The binder covers a largely hydrophobic surface on 2,4-dihydroxyhept-2-ene-1,7-dioic acid aldolase from Alteromonadales, formed by the target's N-terminus, several helices and neighboring loops, with charged side chains around the rim.

Target sequence: MKGMVFTEFMDMVEEVFSADILEDIIEKSELPNNGAYTAVGTYSHEEIVTMTANLSQIVDIPVATLLEIFGKHLFARFSERYPAFFADVSEPFEFLKNIDNYIHVEVRKLYPDAELPRFYHQQKSATELTMYYLSSRHFEDLAVGLIMGCLAHFKVTGEVCKTEGKYQGEEAIEITIKLF

The starting design is a 63-residue minibinder with three helices: NLTEEEEIEIKKKLVESYRKRIKENGGDENDEDALDKLFDFFMLLSFFYGDEIVDKVFDALLQ

Backbone model:
């Protein structure tokens, strides 16, 4: 995991909670580098999992809610940095079904010969979308948080549930989004 | 474990390579937010596609 994920998480904790709480989670997590992350470095994802769990204990907020807070924080920043992704998009399912296309366009600018996996999705109704997450399980909780951030951005409410399943015979996390 | 000098050099290479590729694709190479946009994009890429894709794009920019 690139260090920019860790520096952004720590910046969110300082902004949303406090510098004292950030110091407390660093100390309690017993990190190999004492929280000295650099954005371009590579670190174990277990270090952010440990920090999130310790934050949950210190602030008495469930991990799932903290991931939602983090996802909302990140998604707000994405909407400011990449306004073109949101041009002519008025609801969250249109955005989520097209996120693949937005990311592929930007990756090809940086790495023209890139072969990217596609997100698979199935929209069952106007209020129900399933996404199939085939990557590492380490990111499914963060992906749920980003999806919750997406719903908040479009000012809609819903529930996001993840279950283990398969897509075309391969192991997948099924993320089901139901709008209220 | 990167030194401060190594970190600065990597960031310089990333920005130079990013601006070159953006220019080649008709974008604004003088975007003052170039590094921040690149890092925000890597985070989006990491969360939806995983770290392996980020590592590939990162290494491609450093070549």
């Amino acid at each position: 995991m690139k260090g920019m994920v860790f520096t952004e998480f720590m910046d969110m904790v300082e902004e949303v909670f406090s510098a004292d709480i950030l110091e407390d989670i660093i100390e309690k997590s017993e990190l190999p580098n004492n929280g000295a992350y650099t954005a371009v470095g590579t670190y174990s994802h277990e270090e952010i999992v440990t920090m999130t769990a310790n934050l949950s204990q210190i602030v008495d907020i469930p991990v799932a809610t903290l991931l939602e807070i983090f996802g909302k924080h990140l998604f707000a920043r994405f909407s400011e940095r990449y306004p073109a992704f949101f041009a002519d998009v008025s609801e969250p399912f249109e955005f989520l079904k097209n996120i693949d296309n937005y990311i592929h366009v930007e990756v090809r600018k940086l790495y023209p010969d890139a072969e990217l996996p596609r997100f698979y999705h199935q929209q069952k109704s106007a209020t129900e979308l399933t996404m199939y997450y085939l990557s590492s399980r380490h990111f499914e909780d963060l992906a749920v948080g980003l999806i919750m951030g997406c719903l908040a951005h479009f000012k809609v409410t819903g529930e996001v549930c993840k279950t283990e399943g398969k897509y075309q015979g391969e192991e997948a996390i099924e993320i089901t989004i139901k709008l209220f | 474990n990167l030194t401060e000098e190594e970190e600065i050099e990597i960031k310089k290479k990333l920005v130079e390579s990013y601006r070159k590729r953006i220019k080649e694709n008709g974008g604004d190479e003088n975007d003052e937010d170039a590094l921040d946009k690149l890092f925000d994009f890597f985070m989006l890429l990491s969360f939806f596609y995983g770290d392996e894709i980020v590592d590939k794009v990162f290494d491609a920019l450093l070549q």

All structures and binding effects described here are computed, and however plausible, none has been measured. Each candidate is compared with the reference, the best design up to that point, beginning with the starting design.

The first candidate, Phe58Glu in helix 3, is disfavored by the calculation. The phenylalanine rests against the target's Lys2 and Val40, whereas the glutamate finds no lasting partner and the binder settles in a different position. Binder Glu7 gains a salt bridge to target Arg137 but leaves Thr38. A carboxylate probably makes a poor substitute for a nonpolar side chain here.

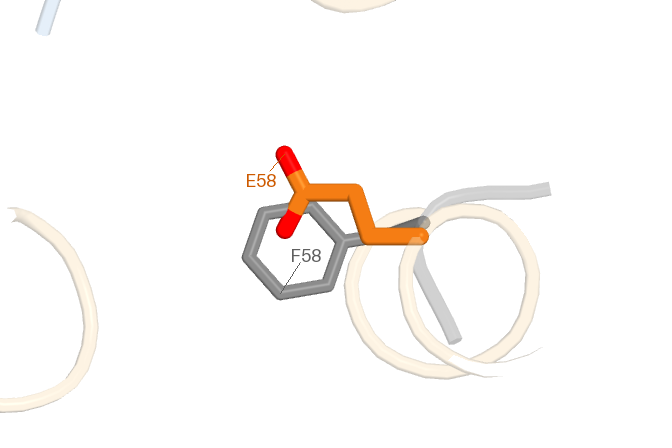
Phe58Glu, with the old binder laid onto the new pose, the old side chain gray and the new one orange; target residues, blue in close-ups, are too distant to be drawn. The close-ups each come from a single predicted structure, whose polar contacts are dashed; the text follows the consensus of the predictions, so the two can differ.

Asp36Glu, in helix 2, leaves the calculation indifferent. Both acids lie against the target's Arg81 and form a salt bridge with it, so the extra methylene seems easily accommodated. The reference keeps aspartate.

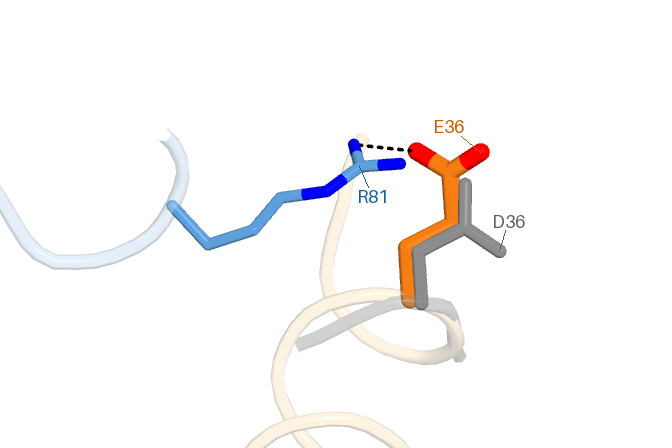
Asp36Glu with target Arg81.

With Arg21Glu in helix 1, the candidate is strongly disfavored. The arginine touches the target's Leu110 and hydrogen-bonds to its backbone; after the swap, the binder cannot be placed reliably. Glutamate is shorter and cannot donate that bond, a likely explanation, though there are no trustworthy new contacts to check it against.

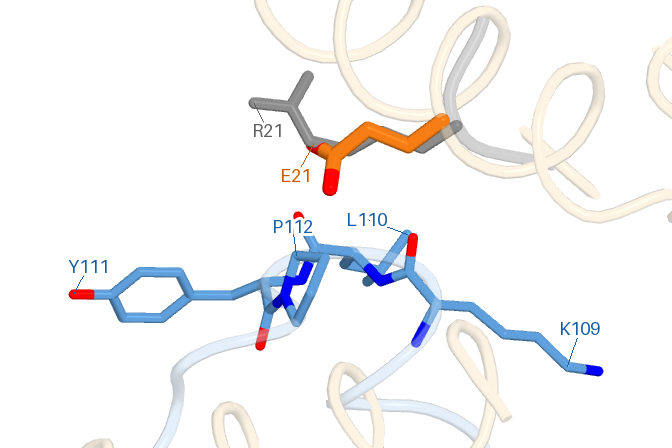
Arg21Glu, laid onto the earlier design's pose, with target Lys109, Leu110, Tyr111 and Pro112.

The calculation disfavors Glu7Leu, also in helix 1. Glutamate hydrogen-bonds to the target's Thr38 and touches both Thr38 and Val40. Leucine retains only the nonpolar contact with Thr38, and binder Leu2 also parts from Val40. This edge of the site appears to prefer a side chain that can accept a hydrogen bond.

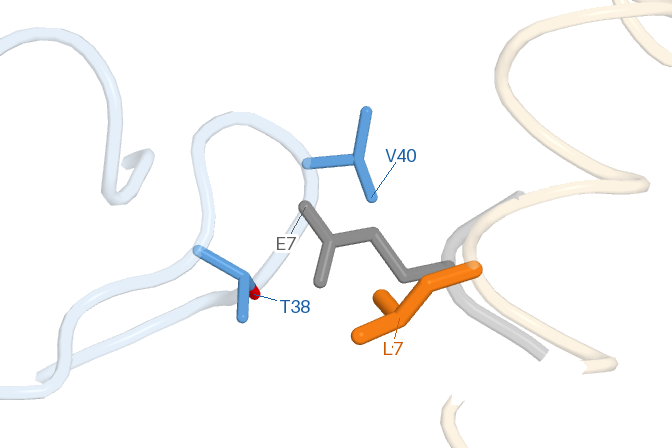
Glu7Leu with target Thr38 and Val40.

Leu44Gly, in the middle of helix 2, is heavily disfavored. Leucine sits against the target's Phe78 and Ile103, and with glycine there is no dependable model of the complex. The swap presumably empties a hydrophobic space and loosens the central helix, two effects that cannot be separated here.

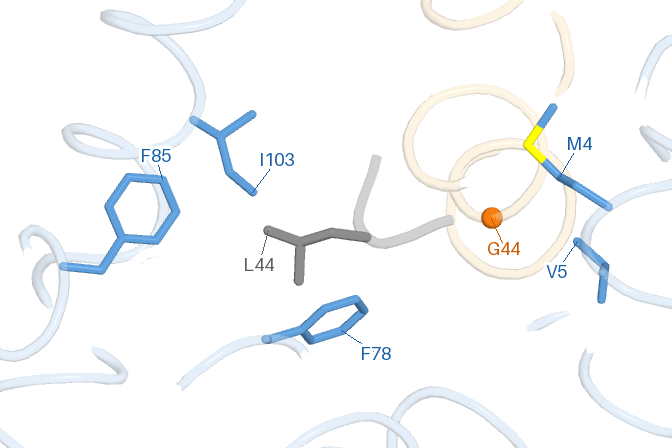
Leu44Gly, laid onto the earlier design's pose, with target Met4, Val5, Phe78, Phe85 and Ile103.

One position earlier, Met43Ile is favored by the calculation. Isoleucine meets the same target residues as methionine: Met4, Val5, Glu8 and Leu74. Elsewhere, binder Phe48 gains a backbone hydrogen bond to target Arg137 and binder Arg21 reaches target Lys109, while binder Tyr49 loses its bond to target Asp100. The stiffer, branched side chain may seat the helix better, although its unchanged partners do not establish why. This candidate becomes the reference.

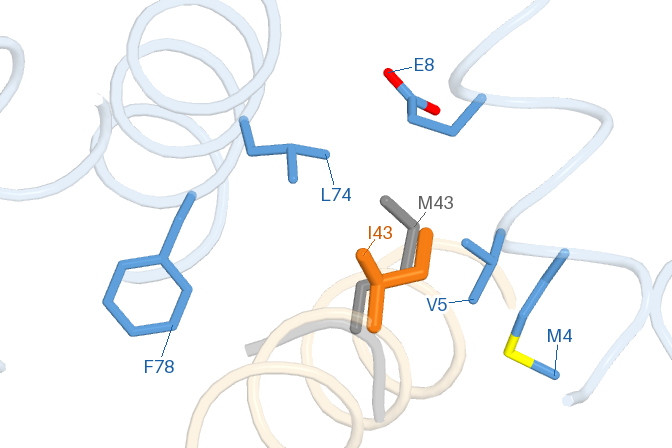
Met43Ile with target Met4, Val5, Glu8, Leu74 and Phe78.

Asp40Ser, in helix 2, is neither favored nor disfavored. The aspartate touches the target's Arg77 and forms a salt bridge with Arg81, but also lies near the negative charge of Glu8. Serine simply touches Arg81. Losing an attraction and a repulsion together may roughly cancel, and the swap is not kept.

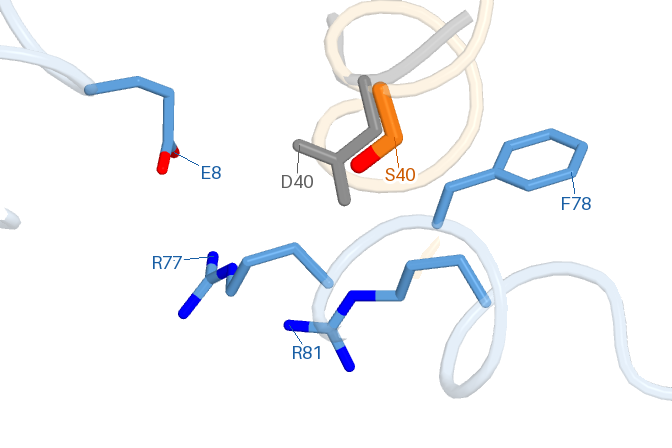
Asp40Ser with target Glu8, Arg77, Phe78 and Arg81.

Near the binder's N-terminus, Leu2Met makes no appreciable difference to the calculation. Either side chain lies against the target's Val40, suggesting that this loop position accepts nonpolar residues of different shapes. The reference is unchanged.

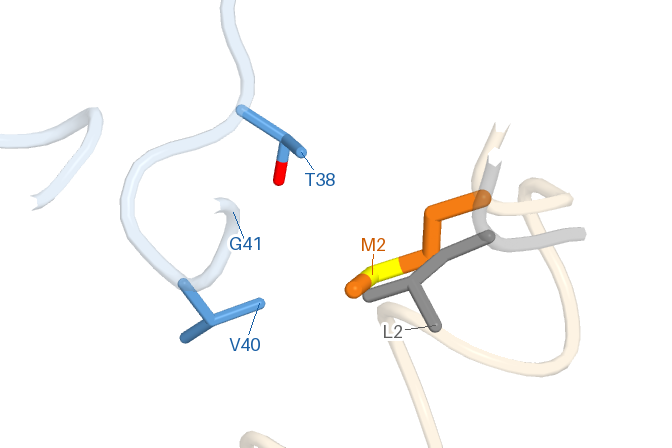
Leu2Met with target Thr38, Val40 and Gly41.

Leu61Gly, at the end of helix 3, is disfavored by a wide margin. Leucine covers the target's Leu110, while glycine only grazes Tyr111. Binder Leu38 now contacts Leu110, but binder Glu7 loses its hydrogen bond to target Thr38 and binder Asp36 its salt bridge to target Arg81. Such distant losses suggest that the leucine helps hold the whole binder in register.

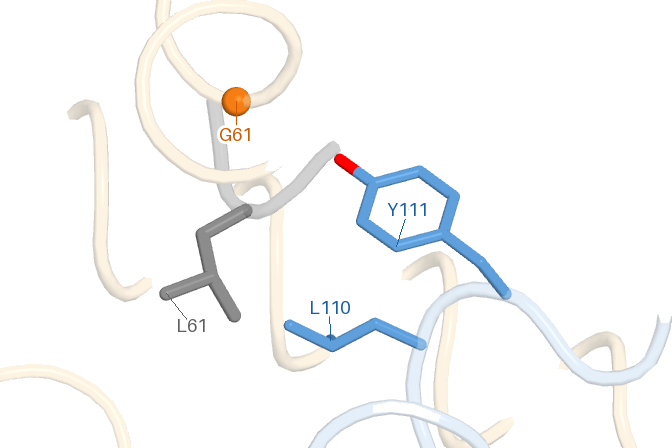
Leu61Gly with target Leu110 and Tyr111.

The calculation treats Phe48Tyr, late in helix 2, as an even exchange. Tyrosine preserves the contacts with the target's Phe119 and Leu146 and the backbone hydrogen bond to Arg137, and it adds a contact with Ile103. The hydroxyl seems to fit without finding a bonding partner on the target. Phenylalanine stays in the reference.

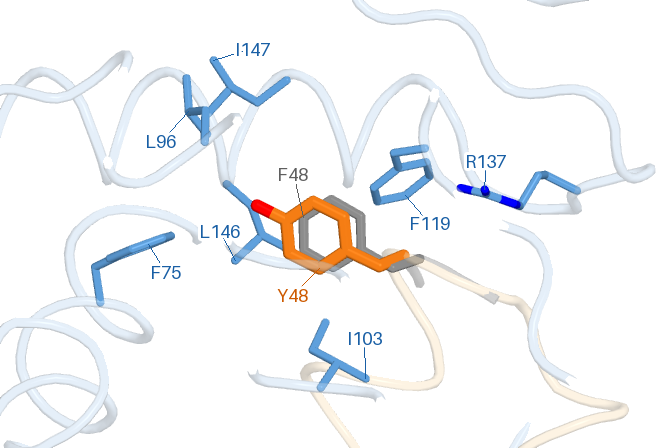
Phe48Tyr with target residues including Ile103, Phe119, Arg137 and Leu146.

Phe39Arg, in helix 2, comes out disfavored. The ring spans the target's Met4, Ala39 and Val40. Arginine keeps only Met4 and brings its positive charge near the target's Arg77. Reduced nonpolar coverage and repulsion probably both contribute, and a new salt bridge between binder Asp51 and target Arg137 does not make up for them.

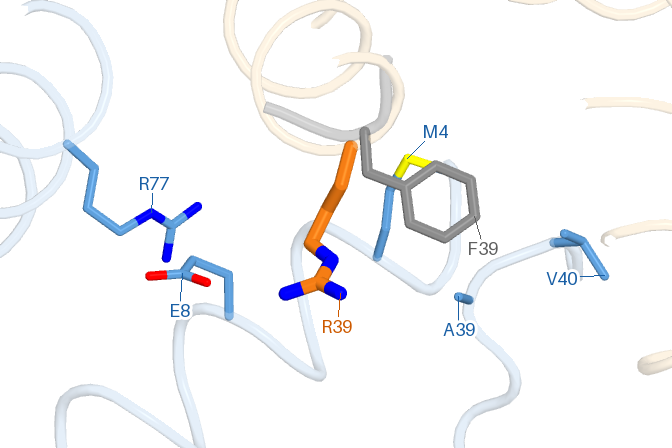
Phe39Arg with target Met4, Glu8, Ala39, Val40 and Arg77.

Back in helix 3, Phe58Met is about level with the reference and is not adopted. Methionine keeps the contact with the target's Lys2 but gives up Val40. Taken with the glutamate candidate, this suggests that nonpolar character matters more at this position than an aromatic ring.

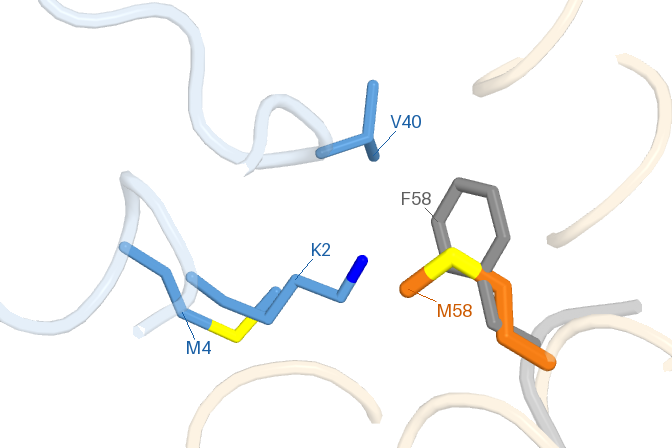
Phe58Met with target Lys2, Met4 and Val40.

The calculation favors Phe48Thr in helix 2. Threonine gives up the target's Leu146 but retains Phe119 and the backbone hydrogen bond to Arg137. Its neighbors gain: binder Tyr49 now hydrogen-bonds to target His104 and the backbone of Pro117, and binder Phe47 reaches target Met1, although binder Leu44 loses target Ile103. A smaller side chain may let the end of the helix settle in a way that neither aromatic ring allows. The reference now carries this swap along with Met43Ile.

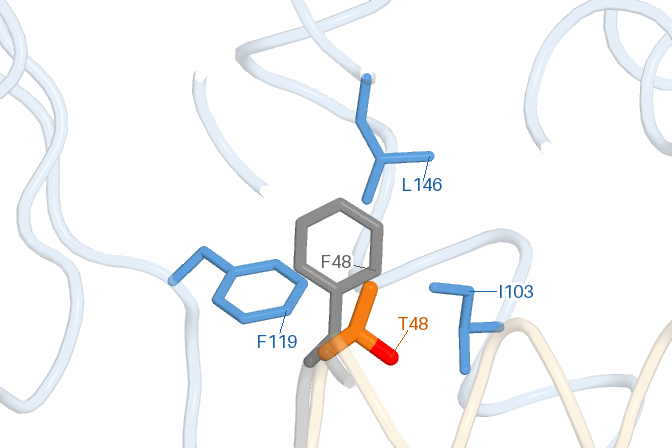
Phe48Thr with target Ile103, Phe119 and Leu146.

Lys56Glu, in helix 3, is sharply disfavored. In the reference, lysine lies along the target's Tyr111, which glutamate hardly reaches. Binder Phe47 also loses target Met1 and Phe70. A long, positively charged side chain plausibly suits the aromatic ring better than a short acid, though this contact alone does not readily explain so large an effect.

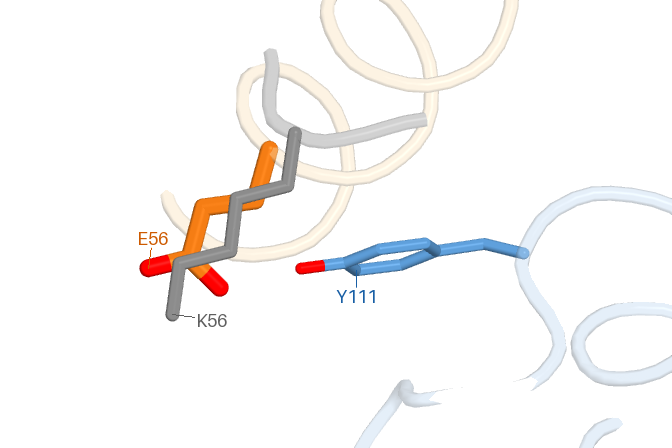
Lys56Glu with target Tyr111.

Asp40Ser, tried on the updated reference, is again neutral in the calculation. As before, serine stays against the target's Arg81 while shedding the salt bridge, the Arg77 contact and the proximity to Glu8. This supports the idea that the aspartate's charge brings little net benefit. The swap is not carried forward.

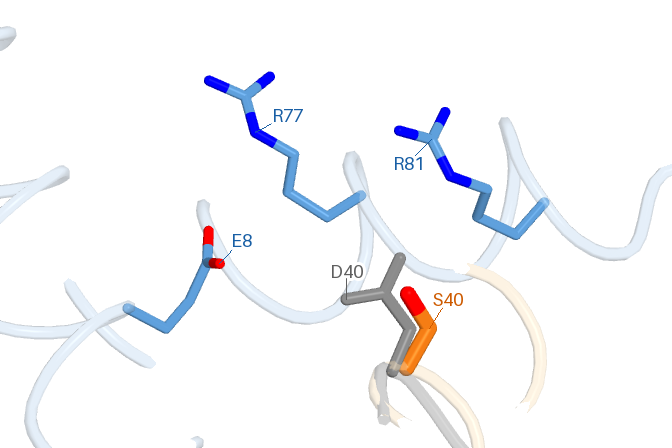
Asp40Ser with target Glu8, Arg77 and Arg81.

For Ile53Trp, early in helix 3, the calculation strongly disfavors the candidate. Isoleucine fits against the target's Leu116, whereas tryptophan lies against Phe119 and the binder moves on the surface. Binder Asp36 and Lys37 lose close contacts with target Arg81, and Lys37 loses its backbone hydrogen bond to target Tyr82. The indole is probably too bulky for the original arrangement.

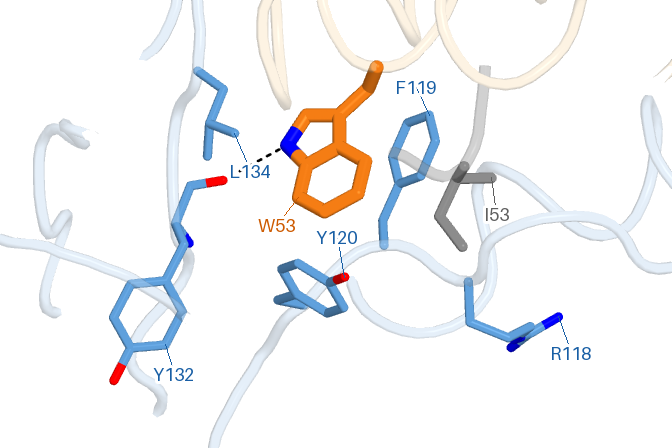
Ile53Trp, with the old binder laid onto the new pose, and target Arg118, Phe119, Tyr120, Tyr132 and Leu134.

Glu4Pro, at the start of helix 1, is a matter of indifference to the calculation. Neither residue consistently touches the target, and proline is generally tolerated in a helix's first turn, where its missing amide hydrogen costs little. The reference stands.

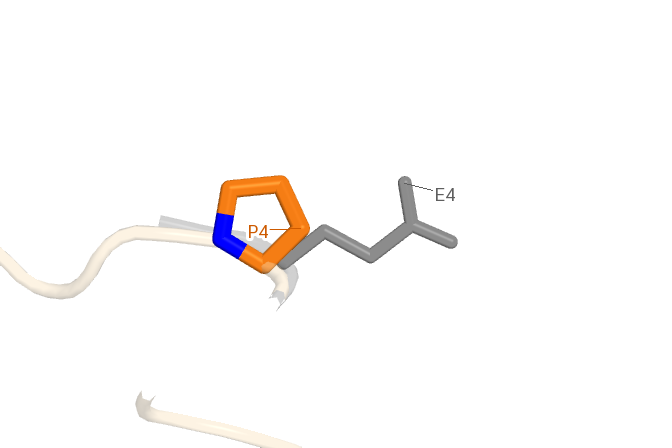
Glu4Pro, with no target residue near enough to be drawn.

Further along helix 1, Ile10Ser is disfavored to a large degree. Isoleucine presses against the target's Val40, which serine only brushes. Binder Thr48 also loses its backbone hydrogen bond to target Arg137, and binder Phe47 loses target Met1. The small polar side chain seems to remove a hydrophobic support on which more distant contacts depend.

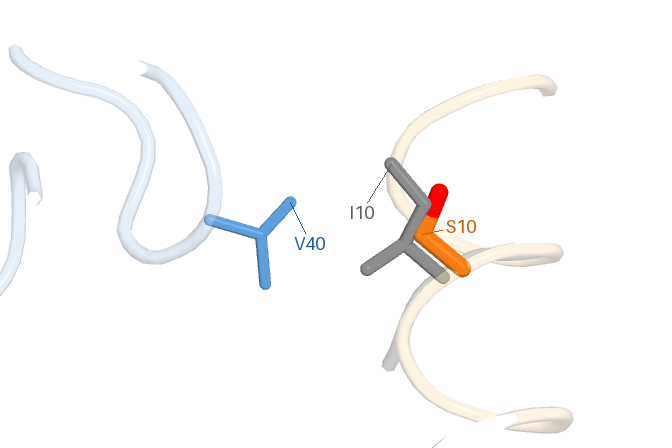
Ile10Ser with target Val40.

The best design overall combines Met43Ile and Phe48Thr. The calculation favors it strongly over the starting design, and its interface is predicted with confidence.

Final sequence: NLTEEEEIEIKKKLVESYRKRIKENGGDENDEDALDKLFDFFILLSFTYGDEIVDKVFDALLQ

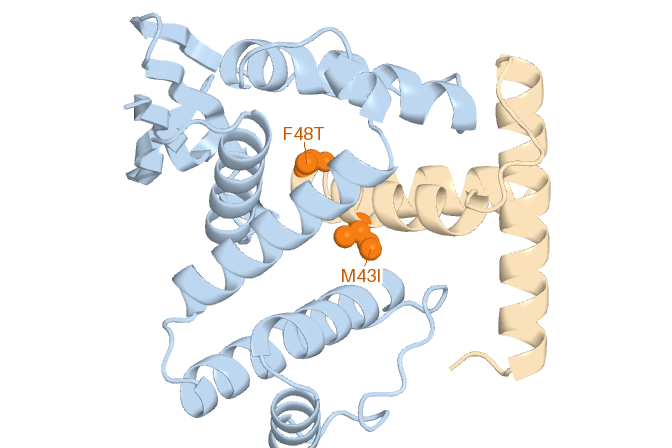
The whole final complex, with the target pale blue, the binder pale orange and the side chains changed by Met43Ile and Phe48Thr as orange spheres.

The predictions favor a binder that lays a hydrophobic helix across the center of this site. On the binder, that means an aromatic Phe39 over target Met4, Ala39 and Val40, a branched Ile43 against target Val5 and Leu74, and Leu44 against target Phe78. At binder position 48, a small threonine is preferred to either ring tried, apparently to the benefit of Tyr49 and its hydrogen bonds. Binder Phe41, Phe47 and Tyr49 make broad contacts, but no swap tests them directly.

The flanking helices need nonpolar side chains of suitable size: binder Ile10 on target Val40, Ile53 on target Leu116, Leu61 on target Leu110, and phenylalanine or methionine at position 58 beside target Lys2. The preferred polar residues are binder Arg21, bonding to the target's Leu110 backbone, Glu7 near target Thr38, and Lys56 along target Tyr111. Binder positions 2, 4, 36 and 40 tolerate the swaps tried and gain nothing clear from them.

The predictions argue against shrinking the binder's hydrophobic supports to glycine or serine, crowding position 53 with tryptophan, replacing Glu7 with leucine, placing acids at positions 21, 56 or 58, and putting a positive charge at position 39, close to the target's Arg77.